Researcher: A helix at the target's binding site carries a tryptophan, with proline and leucine just before it. The target is a cyanobacterial response regulator transcription factor, and the binder is a nanobody.

Target: MTKLLIVEDEPLWQTALSSLIDTRPDLQVVGVVDNAAEAMGLVESQGPDIMLLDWKIKGPVDGLELANTLTEGVHAQYAPWQVIMITGSPREQLGDIPYGFVPKPAIAQRLLQAIDEALLQGGAPQS

Starting binder: QVQLQESGGGLVQAGGSLRLSCVASGRTFGDLAMVWFRQAPGKERKFVAAISDGETLYAESVKGRFTISRDNAKNTVHLQMNSLKPEDTAVYYCHSAYVLGTDNYWGKGTQVTVSS

Backbone model:
């Protein structure tokens, strides 16, 4: 069972992401949250393997800041194996990032493939 | 407990139209978000369209041809399918992921067959 955490503040996207994952018996959503603080709590308590993470979320910490905090520094030992950014913004606006990326208009077409690619690249946090 | 029932499938010629309905029944439908999927023989289920609070999302293969809509008073979601192609042939399922909970519900499906 691959555990996924969804960090997204809009109900349409929360629903679309959860429903796509529910078509796969090997994938499990362990939480859907709309802010960085709750996301960090679930990372520690549920140990998700993959985080699906919107750039814009509620609260003072945006999704890119959350991903960077979790995958660098002292929190890396609890980090998800992979982060996949899900955003409506153009890819070039994110700059160079070490995370997966799916534009929101393409989630129906590309989300499950991006998850499969993350699984093939390794089940452990990337050094 | 929620039950989902699809209807409106059938046989249609290429270029034709069908309107699918999904009726949700059960207690307490607050923030019901609805998704249509389809499954061609031997293939996995594929996303078609989603609706939540009037916002919509479509798979690229159906944009401009399919329209999802919702009648909250009747707890019903519709999928208007126009300009149908043989590759639209599939069993169409409706799905509800309750945003406030972990419950996921699938309908039993309705067959759509598009002949050339």
């Amino acid at each position: 069972m691959t555990k996924l955490l969804i960090v997204e503040d809009e109900p349409l996207w929360q629903t679309a992401l959860s429903s796509l994952i529910d078509t796969r018996p090997d994938l499990q959503v362990v939480g859907v949250v709309d802010n960085a603080a709750e996301a960090m709590g679930l990372v520690e308590s549920q140990g998700p393997d993959i985080m699906l993470l919107d750039w814009k979320i509620k609260g003072p910490v945006d999704g890119l800041e959350l991903a960077n905090t979790l995958t660098e520094g002292v929190h890396a030992q609890y980090a998800p194996w992979q982060v996949i950014m899900i955003t409506g913004s153009p890819r070039e606006q994110l700059g160079d990032i070490p995370y997966g990326f799916v534009p929101k208009p393409a989630i129906a077409q590309r989300l499950l493939q991006a998850i499969d690619e993350a699984l093939l690249q390794g089940g452990a946090p990337q050094s | 407990q929620v039950q989902l029932q699809e209807s409106g499938g059938g046989l249609v010629q290429a270029g034709g139209s069908l309107r699918l309905s999904c009726v949700a029944s059960g207690r307490t439908f607050g923030d019901l978000a609805m998704v249509w999927f389809r499954q061609a023989p031997g293939k996995e289920r594929k996303f078609v369209a989603a609706i939540s609070d009037g916002e919509t999302l479509y798979a690229e293969s159906v944009k401009g041809r399919f329209t999802i809509s919702r009648d909250n008073a009747k707890n019903t979601v519709h999928l208007q399918m126009n300009s149908l192609k043989p590759e639209d042939t599939a069993v169409y399922y409706c799905h509800s992921a309750y945003v406030l909970g972990t419950d996921n519900y699938w309908g039993k499906g309705t067959q759509v067959t598009v002949s050339s």

Modeller: That tryptophan is the target's W13. Numbering is sequential along each chain, without an antibody scheme. Mutations are always in the binder, and the residues they touch belong to the target. All structures and outcomes here come from computation, not experiment.

Researcher: The first trial is S52W/H95R/N104Y. S52 in CDR2 rests on P11 and L12. In CDR3, H95 hydrogen-bonds to S19 and D22, and N104 touches D22. Is this a downgrade?

Modeller: Yes, a large predicted downgrade, with no reliable pose. Three larger side chains may crowd the helix.

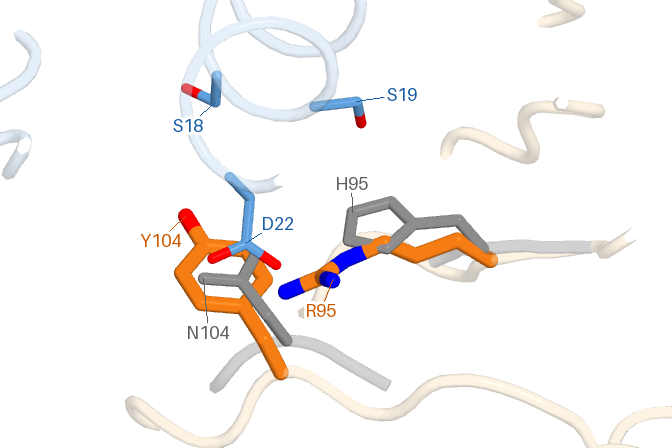
N104Y and H95R overlaid on the earlier pose near S18, S19 and D22, with old side chains gray, new ones orange and target residues blue. Each close-up shows one of several predicted models, with close polar atoms joined by dashes; the discussion ignores those that don't recur across predictions.

Researcher: S52A/L57E also changes L57 in CDR2, which lies against L12, W13 and I107. Does it gain or lose affinity?

Modeller: It loses predicted affinity, and its placement is uncertain. Glutamate plausibly suits that greasy patch poorly, though losing the serine hydroxyl could also matter.

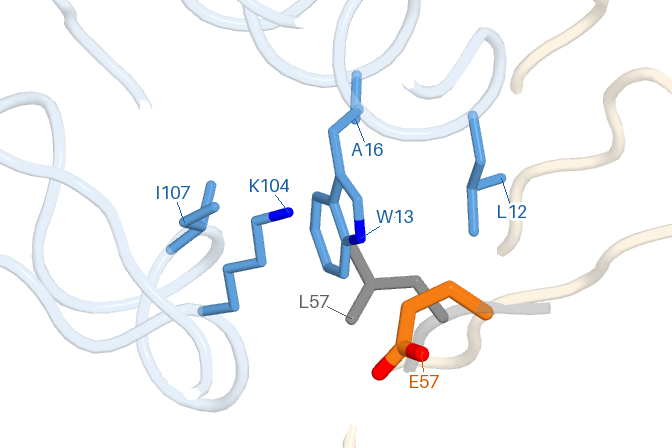
L57E beside L12, W13 and I107.

Researcher: Would you keep or drop S52T/L57I, at the same two contacts?

Modeller: Drop it; predicted binding suffers badly and no clear pose emerges. Both replacements branch next to the backbone, which may spoil the fit despite their similar chemistry.

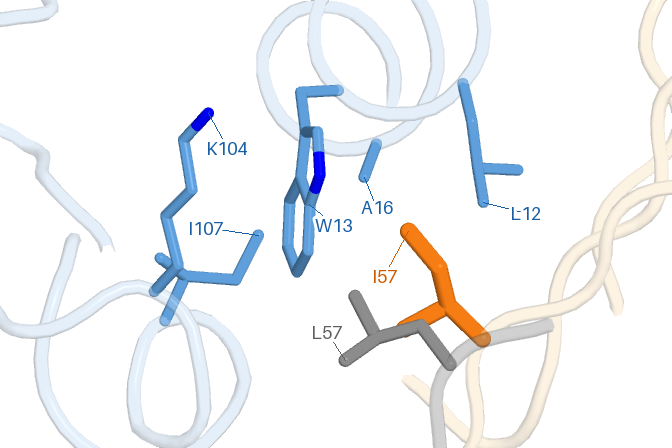
L57I beside L12, W13 and I107.

Researcher: In CDR3, A97 grazes T15, S18 and S19, while G101 has no stable contact. Should A97S/G101A count as a downgrade?

Modeller: No, a predicted upgrade, and it becomes the baseline. S97 hydrogen-bonds to T15 and A101 brushes V32. The binder's L100 backbone gains a hydrogen bond to Q14 and its T102 meets G31, although H95 loses both hydrogen bonds. The hydroxyl suits this polar surface and alanine may steady the loop, but their contributions cannot be separated.

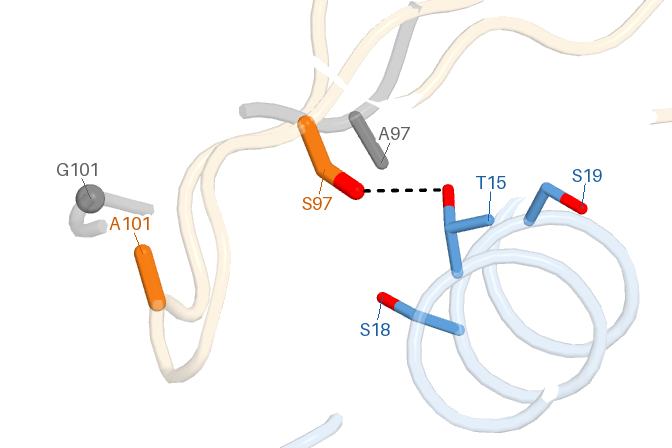
A97S and G101A, with T15, S18 and S19.

Researcher: L57 now sits on W13 and I107. What does L57Y do to affinity?

Modeller: Predicted affinity falls sharply, with no dependable pose. The larger ring may be hard to accommodate in this baseline.

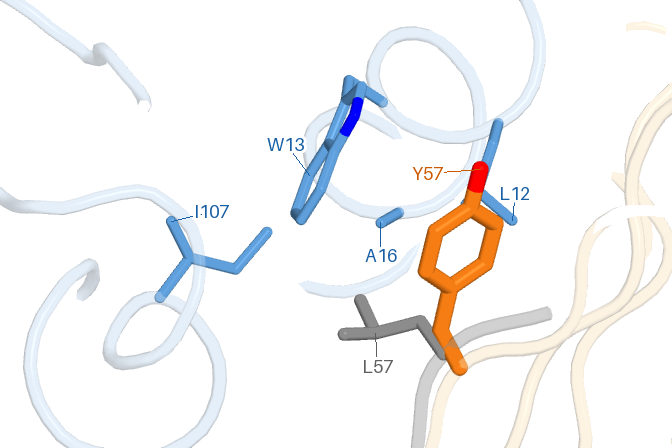
L57Y overlaid on the earlier pose near L12, W13 and I107.

Researcher: I51V/L57Y also trims a CDR2 residue that just reaches L12. Keep or drop?

Modeller: Drop it; modelled binding is far worse and the pose unresolved. Shortening I51 is not enough to offset the tyrosine.

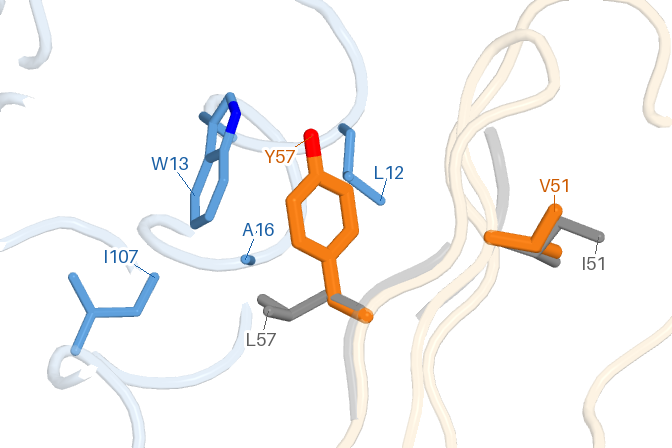
L57Y and I51V overlaid on the earlier pose near L12, W13 and I107.

Researcher: S97 hydrogen-bonds to T15, and N104 hydrogen-bonds to S18 while touching D22. Is S97W/N104H a step down?

Modeller: Yes, a steep one in the predictions, without a convincing pose. Rings replace two small polar groups, possibly costing both hydrogen bonds and crowding the helix.

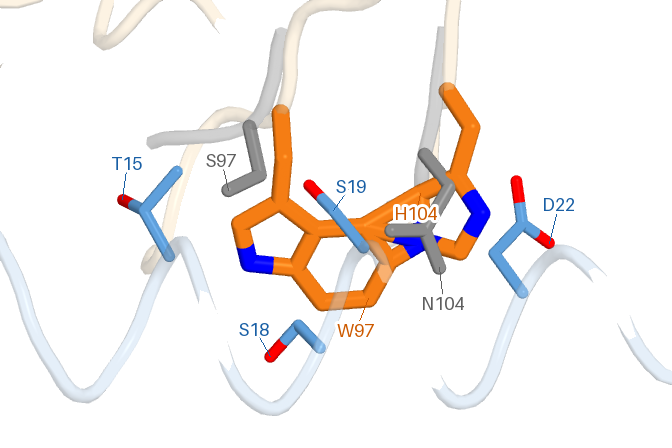
S97W and N104H near T15, S18, S19 and D22.

Researcher: I51V/L57Y/A101G combines the CDR2 pair, by L12, W13 and I107, with removal of the methyl that brushes V32. Is affinity gained or lost?

Modeller: Much is predicted to be lost, and the binder finds no settled position. Restoring glycine in CDR3 does not rescue the pair.

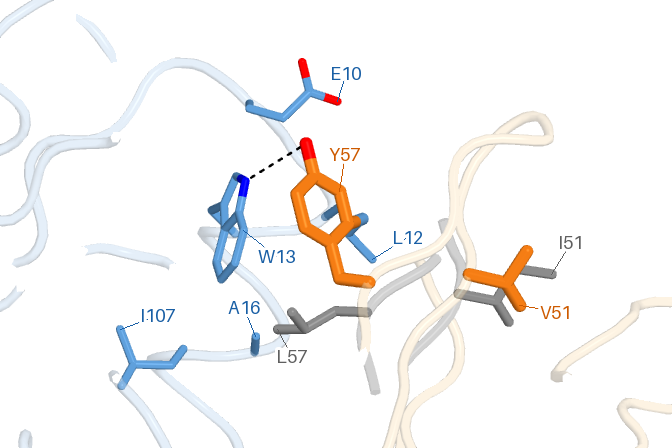
L57Y and I51V near L12, W13 and I107.

Researcher: G54 in CDR2 makes no lasting contact. Would you keep G54R?

Modeller: I would drop it; predicted binding suffers. Arginine finds no steady partner, and the hydrogen bonds from S97 to T15 and N104 to S18 disappear. Local contacts don't explain those losses.

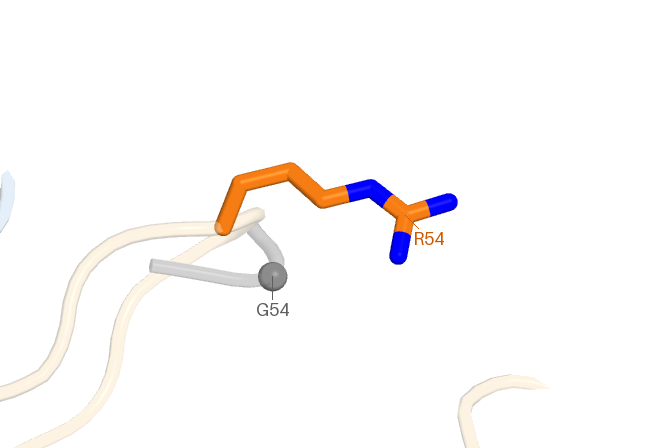
G54R, with no target residue close enough to draw.

Researcher: V35 in CDR1 lightly touches T15 and S19, S97 bonds to T15, and V99 in CDR3 rests on P11. Is V35L/S97N/V99I a downgrade?

Modeller: Yes, a large one by prediction, with no trustworthy pose. Each side chain grows, perhaps more than the helix face allows.

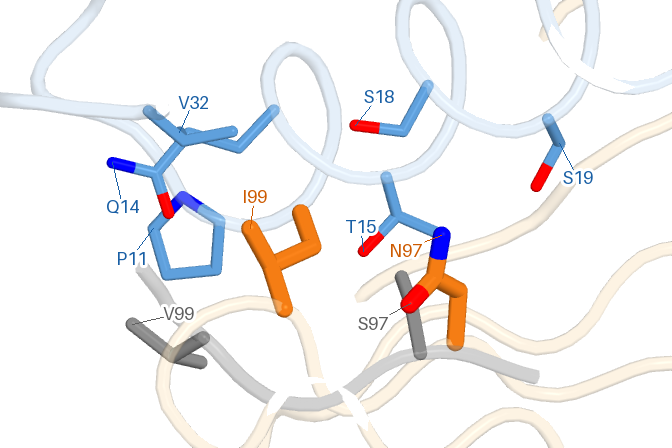
V99I and S97N near P11, Q14, T15 and S19.

Researcher: A50 in CDR2 only skims L12. Does A50M gain or lose affinity?

Modeller: It loses heavily in the model, and no firm pose remains. A light contact need not mean spare room, and methionine is probably too long.

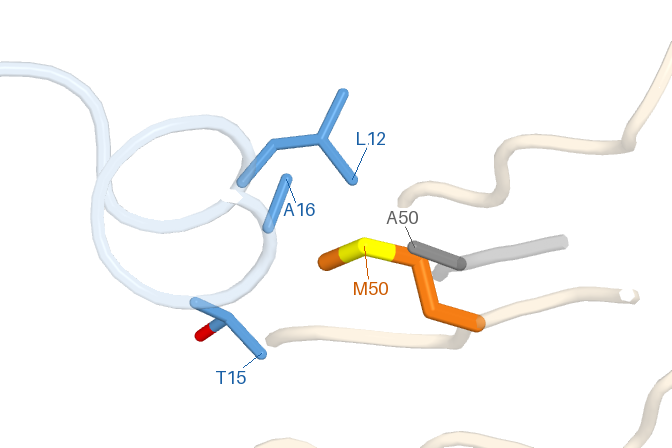
A50M near L12, T15 and A16.

Researcher: S52F/E55F/H95L changes S52 on P11 and L12, E55 at the edge of L12, and H95 on S19. Keep or drop?

Modeller: Drop it; computed binding is much poorer, with the pose in doubt. Two phenyl rings may overfill the space around L12, and leucine puts a greasy group against polar S19.

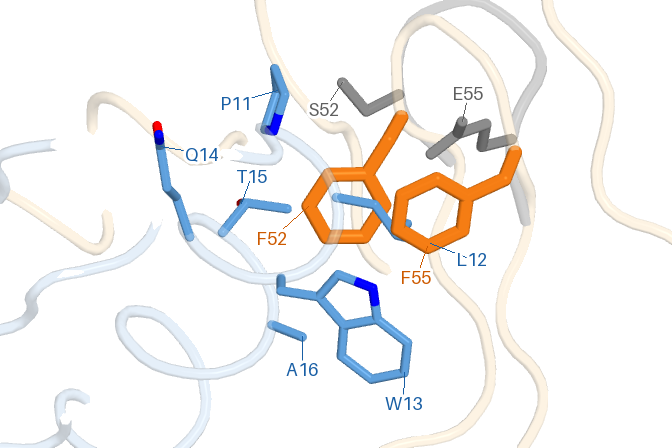
S52F and E55F overlaid on the earlier pose near P11, L12 and W13.

Researcher: T56 in CDR2 grazes L12, and L57 contacts W13 and I107. L100 lies across Q14, V32, V33 and D34, its backbone bonded to Q14. Is T56S/L57I/L100I a downgrade?

Modeller: Yes, a severe predicted one, lacking a reliable pose. Isoleucine at 57 again appears in a losing variant, hinting that shape matters, but it is never tested alone.

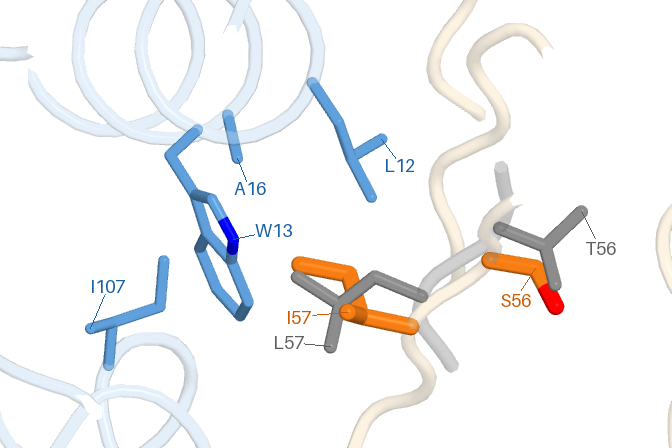
L57I and T56S near L12, W13 and I107.

Researcher: V35L/L57G enlarges the residue near T15 and S19 and removes the side chain on W13 and I107. Which way does affinity go?

Modeller: Far down, by prediction, with no clear placement. Glycine would leave the hydrophobic patch uncovered, and leucine may crowd the helix.

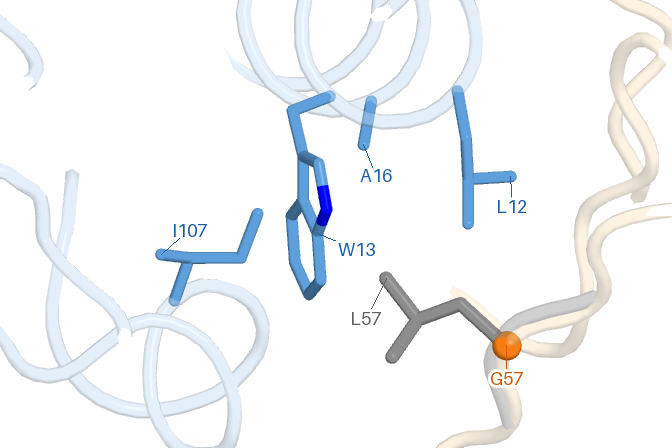
L57G overlaid on the earlier pose near L12, W13 and I107.

Researcher: V35S/S52W/L100Y alters the contacts with T15 and S19, with P11 and L12, and with Q14 and V32 through D34. Would you keep it?

Modeller: No; predicted binding drops greatly and the pose is uncertain. Every variant with a ring at 52 has fared badly, suggesting limited room, though other mutations always accompany it.

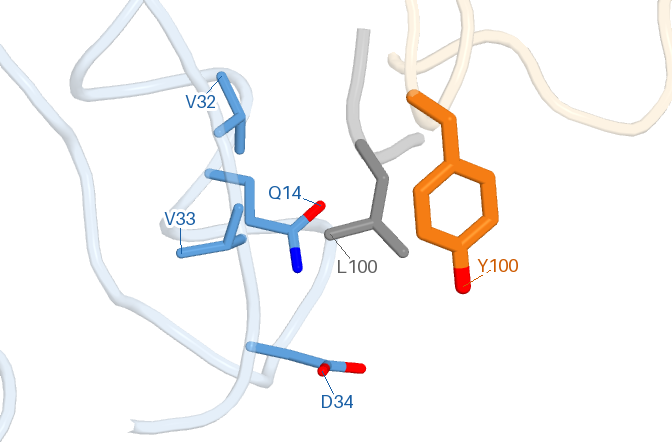
L100Y overlaid on the earlier pose near Q14, V32, V33 and D34.

Researcher: A33 in CDR1 rests on T15, I51 grazes L12, and L57 contacts W13 and I107. Is A33G/I51V/L57Y a downgrade?

Modeller: No, a predicted upgrade, and all three enter the baseline. Y57 contacts L12, W13, A16, P105, I107 and A108, and hydrogen-bonds to the backbone of the last three. G33 only grazes T15, and V51 still skims L12. The binder's F47 gains A16, H95 gains D22, and V99 moves from P11 to V32, while L100 loses V32 and its bond to Q14.

Since I51V/L57Y loses without it, A33G makes the difference in this combination. Removing a methyl may let the binder settle so that tyrosine can use both its ring and its hydroxyl.

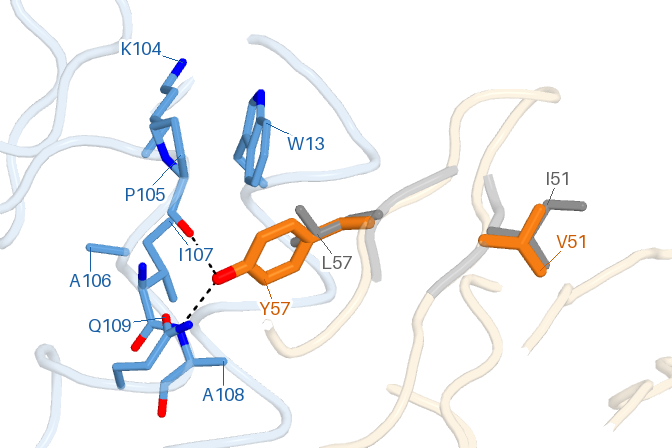
L57Y and I51V, with W13, P105, I107 and A108.

Researcher: V99 now lies against V32. Does V99T gain or lose affinity?

Modeller: It gains predicted affinity and becomes the baseline. T99 rests on P11, S52 gains a hydrogen bond to T15, and L100 contacts Q14 and recovers its backbone bond there, while H95 loses packing against D22. Threonine keeps valine's shape but adds polarity, which may seat the loop better.

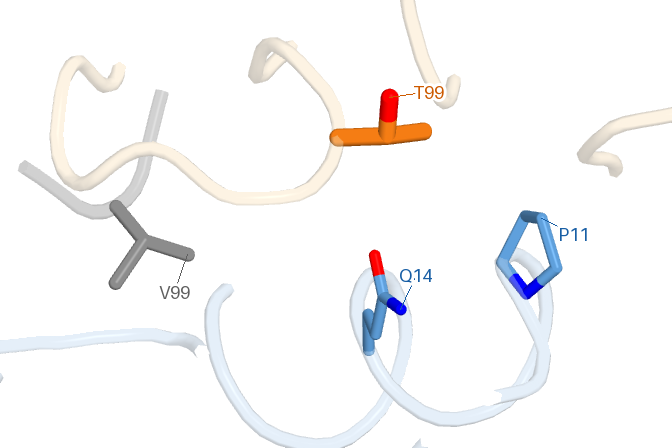
V99T near P11 and Q14, with the old binder overlaid on the new pose.

Researcher: D53 in CDR2 touches P11. Would you keep or drop D53F?

Modeller: Drop it; modelled binding suffers greatly and no credible pose appears. Aromatic rings often stack on proline, but here the bulk or the lost carboxylate may disturb the loop.

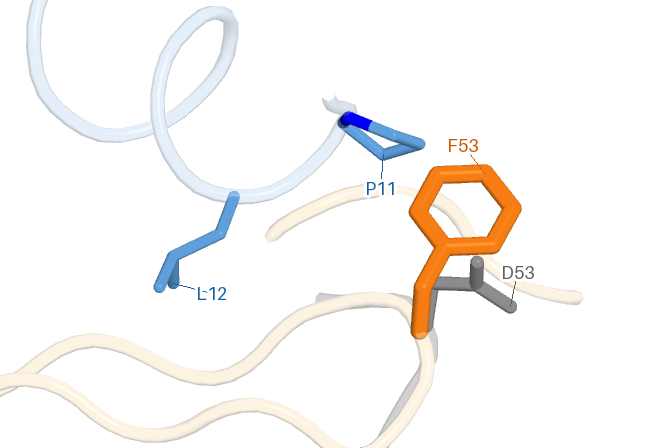
D53F overlaid on the earlier pose near P11 and L12.

Researcher: Which design is best overall?

Modeller: The one carrying A33G/I51V/L57Y/A97S/V99T/G101A, predicted to bind far better than the start, with a confidently modelled interface.

Final binder: QVQLQESGGGLVQAGGSLRLSCVASGRTFGDLGMVWFRQAPGKERKFVAAVSDGETYYAESVKGRFTISRDNAKNTVHLQMNSLKPEDTAVYYCHSSYTLATDNYWGKGTQVTVSS

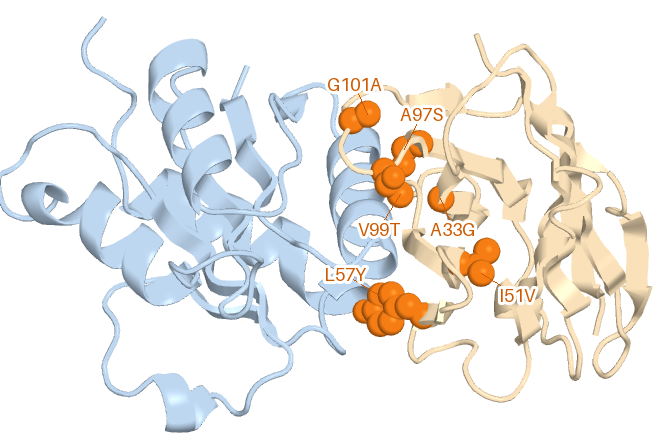
The final complex, with the target pale blue, the binder pale orange and changed side chains as orange spheres.

Researcher: What does this target want from a binder?

Modeller: The predictions favor tyrosine at binder position 57, covering L12, W13 and I107 and bonding to the backbone around I107, but it succeeds only alongside G33 and V51. Small polar residues suit the start of the helix: S52 bonds to T15, while D53 and T99 rest on P11. S97 with A101 is also favored.

Further along, the binder's V35 and framework F37 and F47 supply hydrophobic cover over A16, S19, L20 and T23, while H95 and W106 hydrogen-bond to D22. L100 and T102 extend the interface to the target's V29 through D34.

The predictions disfavor methionine at 50, phenylalanine at 53 and arginine at 54. With less certainty, since they come in combinations, they disfavor rings at 52, larger residues at 35 and 97, and glutamate, isoleucine or glycine at 57. Added bulk generally fares poorly, and its clearest success comes with trimming elsewhere.